Designing a nanobody against FixJ from Parasutterella

The target is the putative transcriptional regulatory protein FixJ from Parasutterella, or possibly one domain of it.

Target sequence: MLIRIVDDDEDLAESLKFLLEPEGWKVVSYLSAEDYLKSDAPSVEGCLLLDIRMPGLSGLELQEKMKERGWEVPIIFLTGHGDVDVAVQAMKFGAYDFLQKPVKAERLIQAISSVASILKEKRDYGASLEYWYKKFQLLTDRERSVTILASQGLLNQEISERLNISTRTVHTHRLNSYKKLDVHSTSDLAPIAALYRSRKITL

The binder is a nanobody of 114 residues, with binding loops CDR1, CDR2 and CDR3.

Starting design: QVQLVETGGGLVQPGGSLRLSCTASGFISKLLIATWYRQAPGKQRELVAVILIKDGATNYTDSVRGRFTISRDNTKNMVYLQMNSLKPEDTAVYYCNVNFSDSWGQGTQVTVSS

Predicted complex (target, then binder):
């Protein structure tokens, strides 16, 4: 897995390389968003550690440029002390995580490992996730909520309590949802669980 | 690099109102997020208000909620902060920022005193 670092702080980028390379990941760094856009091959599986505030294009502006190009490299933002409250709002733009500087090793490795798990699921389910996303859009709001919770392993009674509806109503929504999704068991909902973990769908 | 110019500050009595303006010029890809910060003497800069351009969602620090309103004019690359019911503790230099730009303006002084 390729770990890309985009940060104008050369010392930080070098420190992150020393931290991450012993974990067995390939690490490359870029000192600007513009250099990243010229040089990366976004089809190479991995993630991007992206400083949110940089000279030139900011990290948020880079993310927007990547969306325009159809680049789907998962992004973990790096944020400074004074920007934490605003960075939380930036998660609404589809970042996978954010880390506050100074970056702690265990938090960084945990965030990257979470992305690695998502990428493994994407390989395992491949192009079928677009198919499942489209089928999921056919569900009603109640059916969507019930189906996401079922995919997470909740029993009907737990779903009933979470959504404040009867267990009979939960059962009806599951039957309708399974019919629309053309599935027969809870284990067949693994693609829905994958969409939820990757934030393509929400409760 | 984007250049930010804040205007509209001044001296006002408690309970008064001011409208701050932020003009963004220079290189801007697309306005995605706009923020107002303030810094009082001897204190760290603090977030005041944020607006997400895509859906118009806003948020405010608790001390200004209900009194201040952030808005924008996309046709002019302008960001505003309407400040009502001003209090002495609102006295600070106010700064805007867009898209997490590394560039900052000079700010505009707001002074609330009798």
């Amino acid at each position: 897995m390729l770990i890309r670092i985009v940060d104008d702080d050369e010392d930080l980028a070098e420190s992150l390389k020393f931290l991450l390379e012993p974990e067995g990941w390939k690490v490359v760094s870029y000192l600007s968003a513009e250099d990243y856009l010229k040089s990366d091959a976004p089809s190479v599986e991995g993630c991007l550690l992206l400083d949110i505030r940089m000279p030139g294009l900011s990290g948020l502006e880079l993310q927007e440029k990547m969306k325009e190009r159809g680049w789907e490299v998962p992004i973990i933002f790096l944020t400074g002390h004074g920007d934490v409250d605003v960075a939380v709002q930036a998660m609404k733009f589809g970042a996978y995580d954010f880390l506050q500087k100074p970056v702690k090793a265990e938090r960084l490795i945990q965030a990257i490992s979470s992305v690695a798990s998502i990428l493994k699921e994407k390989r395992d389910y491949g192009a079928s996730l677009e198919y499942w996303y489209k089928k999921f859009q056919l569900l009603t709001d109640r059916e969507r909520s019930v189906t996401i919770l079922a995919s997470q392993g909740l029993l009907n009674q737990e779903i009933s309590e979470r959504l404040n509806i009867s267990t009979r109503t939960v059962h009806t929504h599951r039957l309708n949802s399974y019919k629309k999704l053309d599935v027969h068991s809870t284990s067949d909902l693994a693609p829905i669980a994958a969409l939820y973990r990757s934030r393509k769908i929400t409760l | 690099q984007v250049q930010l110019v804040e205007t509209g500050g001044g001296l006002v009595q408690p309970g008064g109102s001011l409208r701050l303006s932020c003009t963004a010029s220079g290189f801007i890809s697309k306005l995605l997020i706009a923020t107002w910060y303030r810094q009082a003497p001897g204190k760290q800069r603090e977030l005041v208000a944020v607006i997400l351009i895509k859906d118009g969602a806003t948020n405010y620090t608790d001390s200004v909620r209900g009194r201040f309103t952030i808005s924008r004019d996309n046709t002019k690359n302008m960001v505003y902060l309407q400040m009502n019911s001003l209090k002495p503790e609102d006295t600070a230099v106010y700064y805007c920022n867009v898209n997490f730009s590394d560039s900052w303006g000079q700010g505009t002084q707001v002074t609330v005193s009798s």

The site on the target combines a loop, carrying I52, R53, M54 and P55, with helical surfaces that include L60, E61, E64, V86, A90 and F93. It thus mixes hydrophobic and charged side chains. All structures and binding outcomes here are computer predictions, and none is measured. Numbering runs sequentially along each chain, without an antibody scheme. Each design is built from and compared with the reference, the best design so far.

Does K30Y/L52W weaken or strengthen predicted binding? It weakens it greatly. In the reference, K30 in CDR1 forms a salt bridge with target E64, and L52 in CDR2 rests against target K92 and F93. The variant has no reliable pose. Tyrosine removes the charge and tryptophan adds bulk, so either could be responsible.

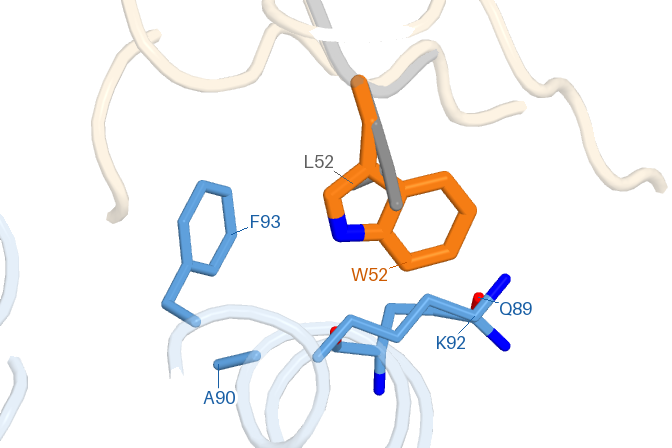
L52W overlaid on the reference pose near target K92 and F93, with the old side chain gray, the new one orange and target residues blue. The close-ups each come from a single predicted structure, whose polar contacts are dashed; a bond that most other predictions lack is treated as absent in the text.

Is L32Y/D102N a better, worse or equivalent binder? Worse, by prediction. In CDR1, L32 touches target L60, E64 and F93, but tyrosine keeps only E64, and the binder's K30 loses its salt bridge. Position 102 in CDR3 still meets target M54. Lost hydrophobic contact is a plausible cause, though the replacements are not separated.

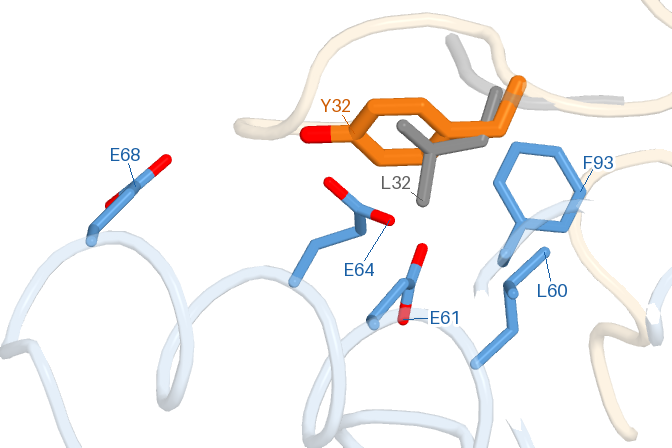
L32Y with target L60, E64 and F93.

With I33A/S101G, does predicted binding drop? Yes, steeply. I33 in CDR1 normally lies against target L60, and S101 in CDR3 makes a backbone hydrogen bond to target R53. The model cannot place this variant with confidence. Alanine offers less hydrophobic surface and glycine may loosen the loop, and either could matter.

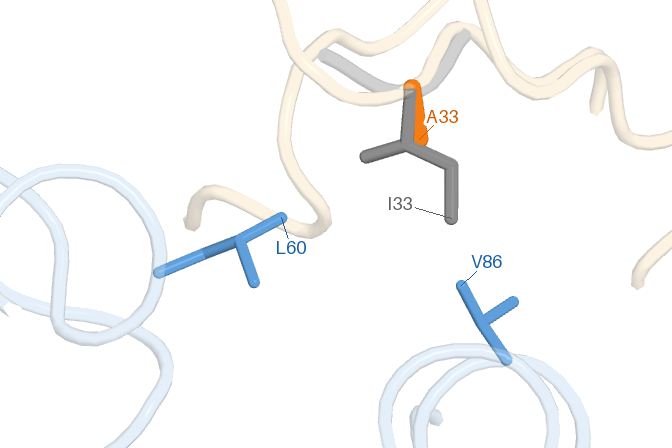
I33A overlaid on the reference pose beside target L60 and V86.

Does D102Y raise, lower or preserve predicted binding? It raises it. Aspartate touches only target M54, whereas tyrosine extends across R53, M54 and P55. A flat ring probably suits this loop because it can lie against arginine, methionine and proline alike. This design becomes the reference.

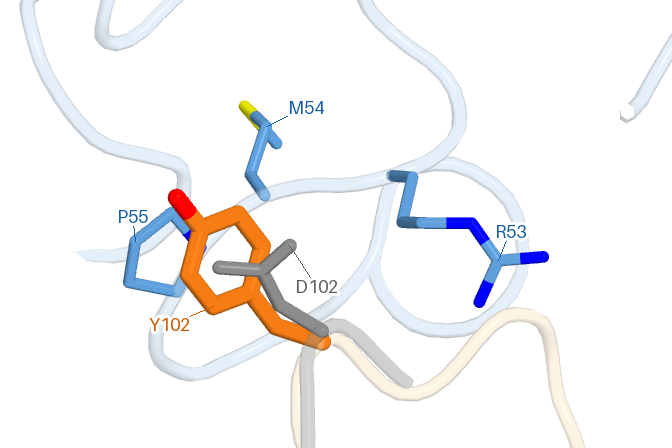
D102Y with target R53, M54 and P55.

Does N59Y weaken or strengthen binding? Neither, as the prediction is about steady. In CDR2, asparagine only grazes target Q89, while tyrosine settles against it, and the binder's framework residue L47 gains contact with target D85. The added contacts bring no clear benefit here, so the reference stays.

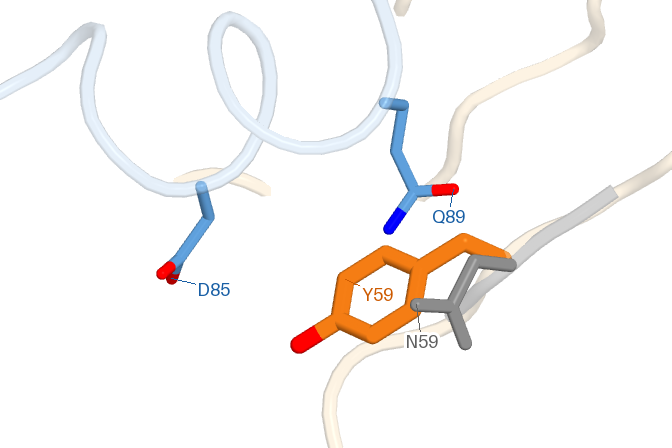
N59Y with target D85 and Q89.

How does L32I/N97R rate: better, worse or equivalent? Far worse, in the model. L32 ordinarily contacts target L60, E64 and F93, and N97 in CDR3 hydrogen bonds to target R53. No dependable pose emerges. The new arginine might repel R53, or isoleucine's branch near the backbone might fit poorly.

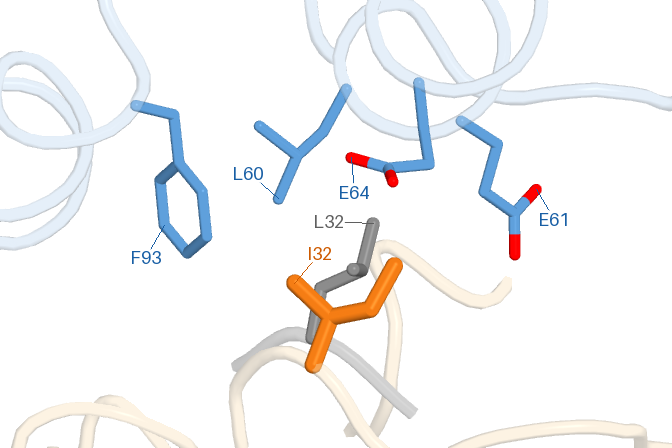
L32I overlaid on the reference pose near target L60, E64 and F93.

Does expected binding fall with S101Y? Yes, sharply. The variant has no trustworthy pose, where serine had a backbone hydrogen bond to target R53. Tyrosine has the same backbone atoms, so the likely trouble is that its ring crowds the interface or reshapes CDR3.

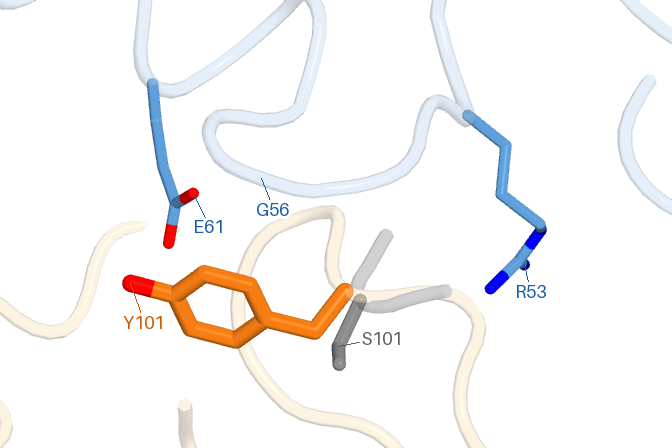
S101Y overlaid on the reference pose near target R53, G56 and E61.

Is predicted binding raised, lowered or preserved by S29Y/N59Y? Raised. S29 in CDR1 hardly reaches target E61, but tyrosine lies along E61, E64 and K65 and hydrogen bonds to E68. Y59 again meets target Q89. Elsewhere, the binder's K30 gains a salt bridge to E68, L32 reaches E61 and Y37 reaches V86.

Since N59Y alone changes little, Y29 probably supplies much of the gain, although the two may cooperate. Its ring can cover the carbon stems of charged side chains while its hydroxyl meets a carboxylate. Both replacements enter the reference.

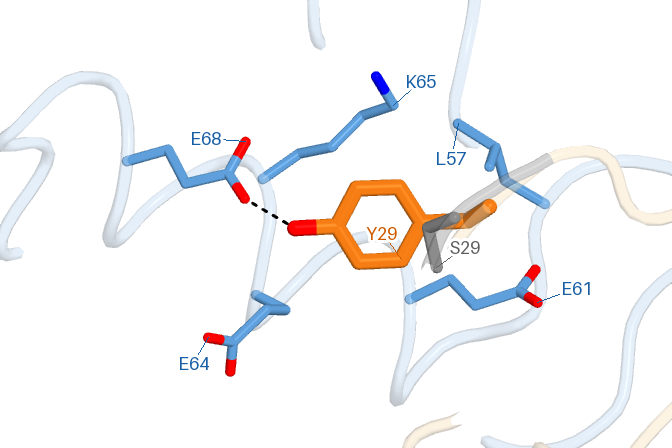
S29Y with target E61, E64, K65 and E68.

Does F100L strengthen or weaken modelled binding? It weakens it. F100 in CDR3 sits among target I52, R53, L60, D83, V86 and A90, and leucine no longer reaches D83 or A90. The binder also loses the contacts of L32 with F93, Y37 with V86 and L52 with K92. Hydrophobicity alone seems insufficient, and the ring's size and shape may help seat the rest of the interface.

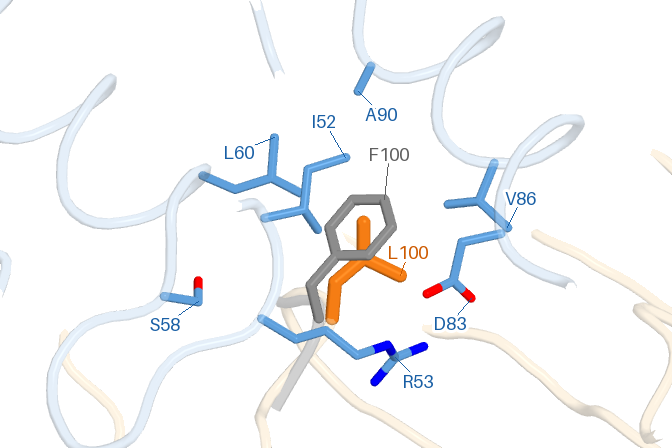
F100L with target I52, R53, L60, D83, V86 and A90.

Is L32M/I33L/A57S better, worse or equivalent? It is predicted to be a better binder. M32 keeps target L60, E64 and F93 while giving up E61. I33 touches only L60, but leucine also reaches V86 and A90. Position 57 in CDR2 just brushes target K92 before and after. Fuller coverage of the hydrophobic patch is a reasonable explanation, though no single replacement can take the credit. All three pass into the reference.

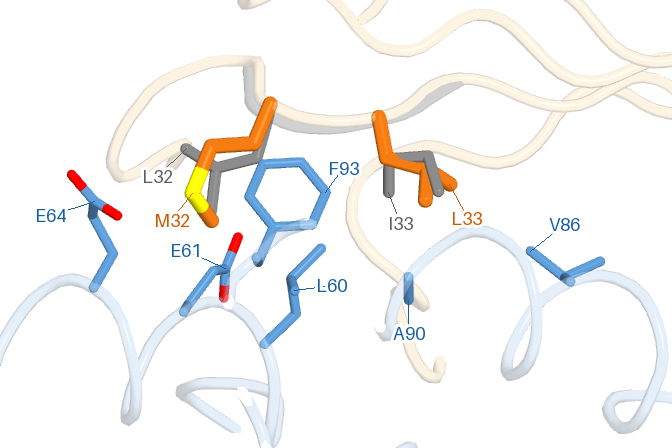
L32M/I33L with target L60, E64, V86, A90 and F93.

With S101L/Y102F, does computed binding drop? Yes, by a wide margin. In the reference, the backbone of S101 bonds to target R53, and Y102 covers R53, M54 and P55. The variant's placement is uncertain. Crowding at 101 would agree with the S101Y result, but the missing hydroxyl at 102 may contribute.

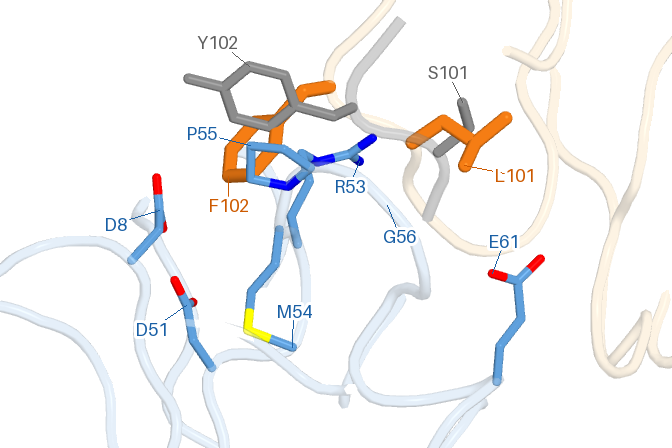
S101L/Y102F overlaid on the reference pose near target R53, M54, P55 and G56.

Does N97T/Y102F raise, lower or preserve expected binding? It lowers it greatly. Threonine loses the hydrogen bond from 97 to target R53, and phenylalanine keeps M54 and P55 but also loses R53. The binder's T35 leaves target V86, while L52 gains Q89. Both replacements loosen the hold on R53, which suggests that this arginine is an anchor.

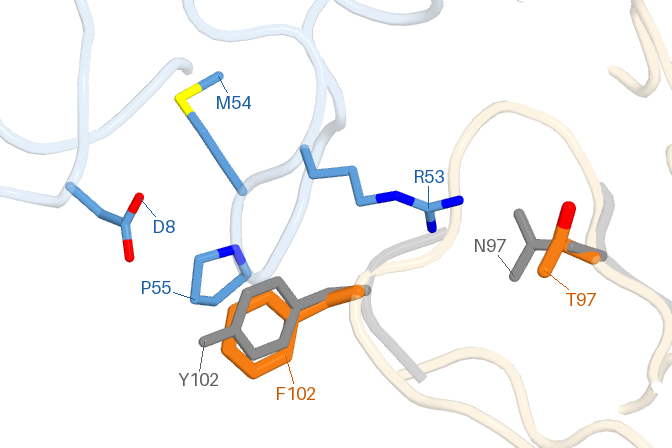
N97T/Y102F with target R53, M54 and P55.

Does the reversal Y59N weaken or strengthen predicted binding? It weakens it. Close contact with target Q89 fades, and the binder's L47 and V50 lose target D85 and V86, respectively. Tyrosine makes little difference when first introduced, yet it helps in this reference, so its value appears to depend on the rest of the binder.

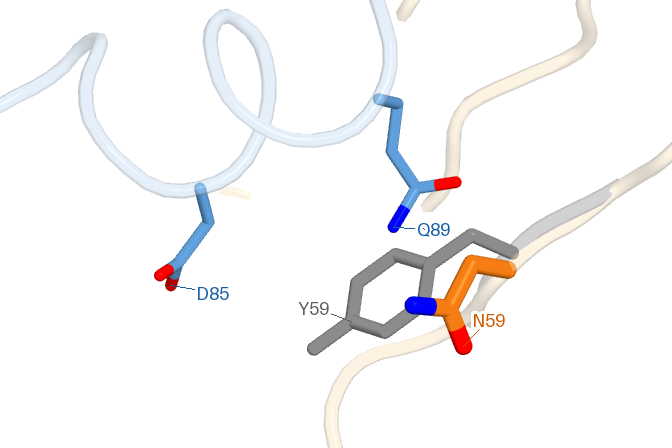
Y59N with target D85 and Q89.

Is L33V a better, worse or equivalent binder? Much worse, by prediction. Leucine spans target L60, V86 and A90, whereas valine scarcely meets L60. The binder's Y29, K30 and M32 lose contact with E68, E64 and F93, respectively, and new contacts from Y29 to target L57 and from L52 to A90 do not compensate. Valine appears too short to bridge the patch.

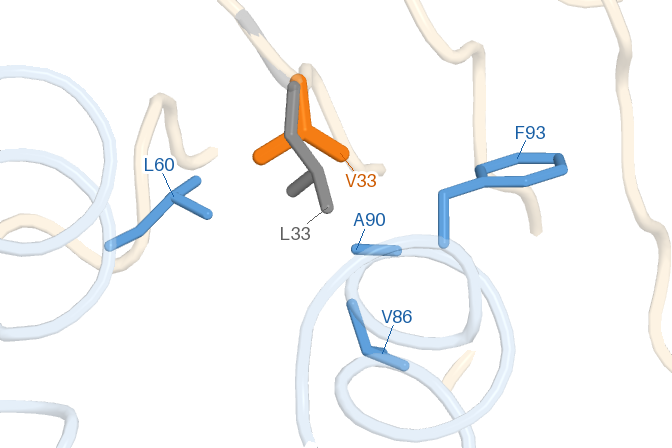
L33V with target L60, V86, A90 and F93.

Does modelled binding fall with Y29S/L33I/Y102D? Yes, a long way. Position 29 gives up its spread along the target helix and its hydrogen bond to E68, retaining only a faint touch on K65. Position 33 keeps just target L60, and 102 loses target R53. These returns to the starting residues support the earlier gains as a group, without ranking them.

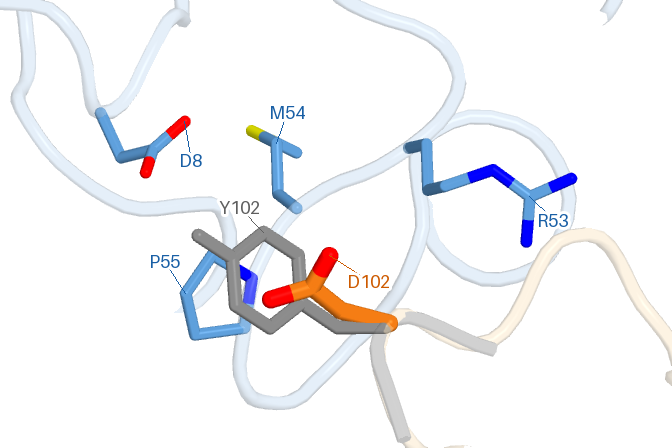
Y102D with target D8, R53, M54 and P55.

Is computed binding raised, lowered or preserved by N99T? Lowered severely. N99 in CDR3 makes a backbone hydrogen bond to target S58, and both touches and hydrogen bonds to target E61. With threonine, the model finds no convincing pose. Its shorter, branched side chain may miss E61 or distort the loop.

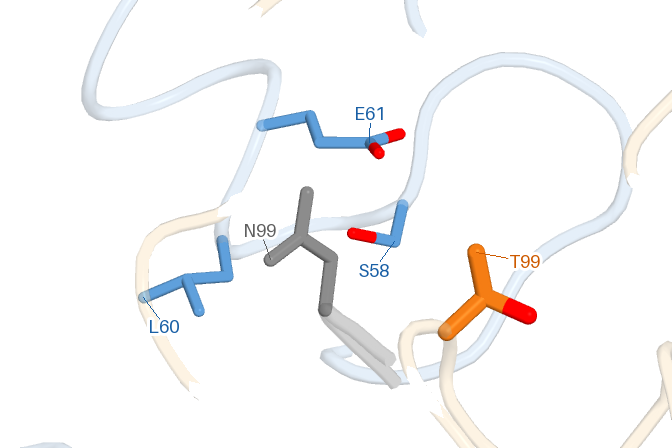
N99T overlaid on the reference pose near target S58, L60 and E61.

Does T35S/S57Y/F100Y weaken or strengthen predicted binding? It weakens it greatly. In CDR1, serine at 35 loses target V86. Y57 gains contact with target K92, but Y100 loses D83 and A90. The binder's L33 and L47 also leave V86, and Y37 loses its hydrogen bond to D83. A hydroxyl may fit badly in the largely hydrophobic pocket around 100, though the other replacements could be to blame.

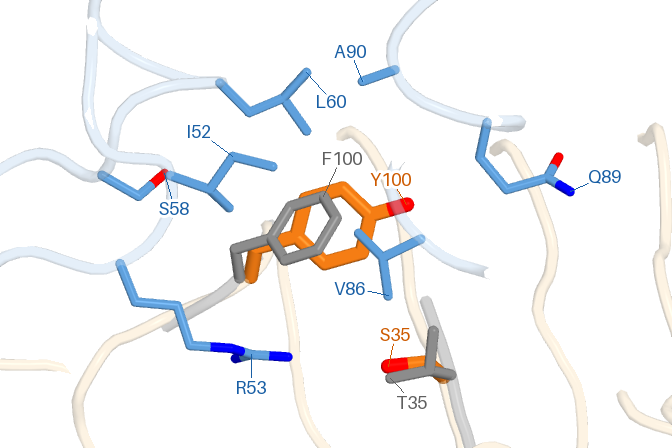
T35S/F100Y with target I52, R53, L60, V86 and A90.

Is F27V/F100A better, worse or equivalent? Far worse, in the prediction. Position 27 in CDR1 has no lasting target contact with either side chain in this setting. A100 keeps only target R53 and L60, and the binder's Y29, M32 and L33 lose contact with E68, F93 and L60, respectively. An emptied pocket would agree with the F100L result, though F27V could also affect the shape of CDR1.

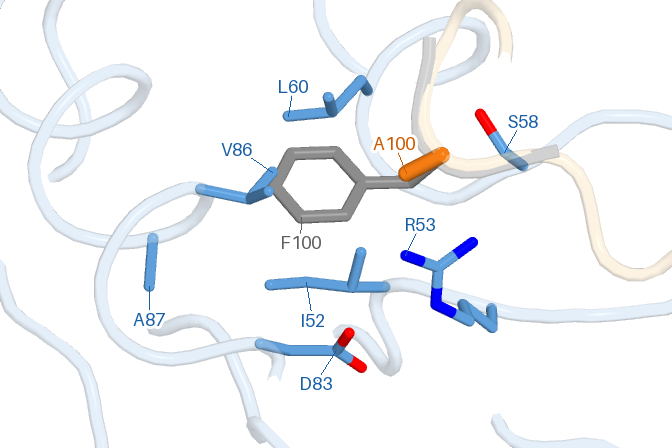
F100A with target I52, R53, L60, D83, V86 and A87.

The best design overall carries S29Y/L32M/I33L/A57S/N59Y/D102Y. It is predicted to bind far better than the starting design, and its interface is modelled with confidence.

Final design: QVQLVETGGGLVQPGGSLRLSCTASGFIYKLMLATWYRQAPGKQRELVAVILIKDGSTYYTDSVRGRFTISRDNTKNMVYLQMNSLKPEDTAVYYCNVNFSYSWGQGTQVTVSS

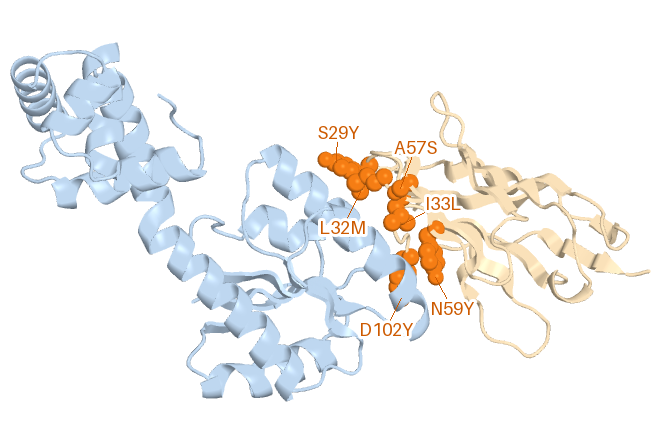
The final complex, with the target pale blue, the binder pale orange and side chains that differ from the start as orange spheres.

What does this target want from a binder? The predictions favor hydrophobic side chains that cover its L60, V86, A90 and F93. Phenylalanine at binder position 100 and leucine at 33 have the clearest support, with methionine at 32, threonine at 35 and leucine at 52 alongside. Around that core they favor tyrosines: at 102 over the target's R53 to P55, at 29 along its charged helix and, in the final setting, at 59 against its Q89.

They also favor keeping the polar contacts, with binder Y37, N97 and the S101 backbone holding target R53, N99 meeting S58 and E61, and K30 pairing with E64. The changes to avoid are smaller side chains at 33 or 100, bulk at 101 and threonine at 99. Replacements at 30, 35, 52 and 97 fare poorly only in combinations, so their individual effects remain uncertain.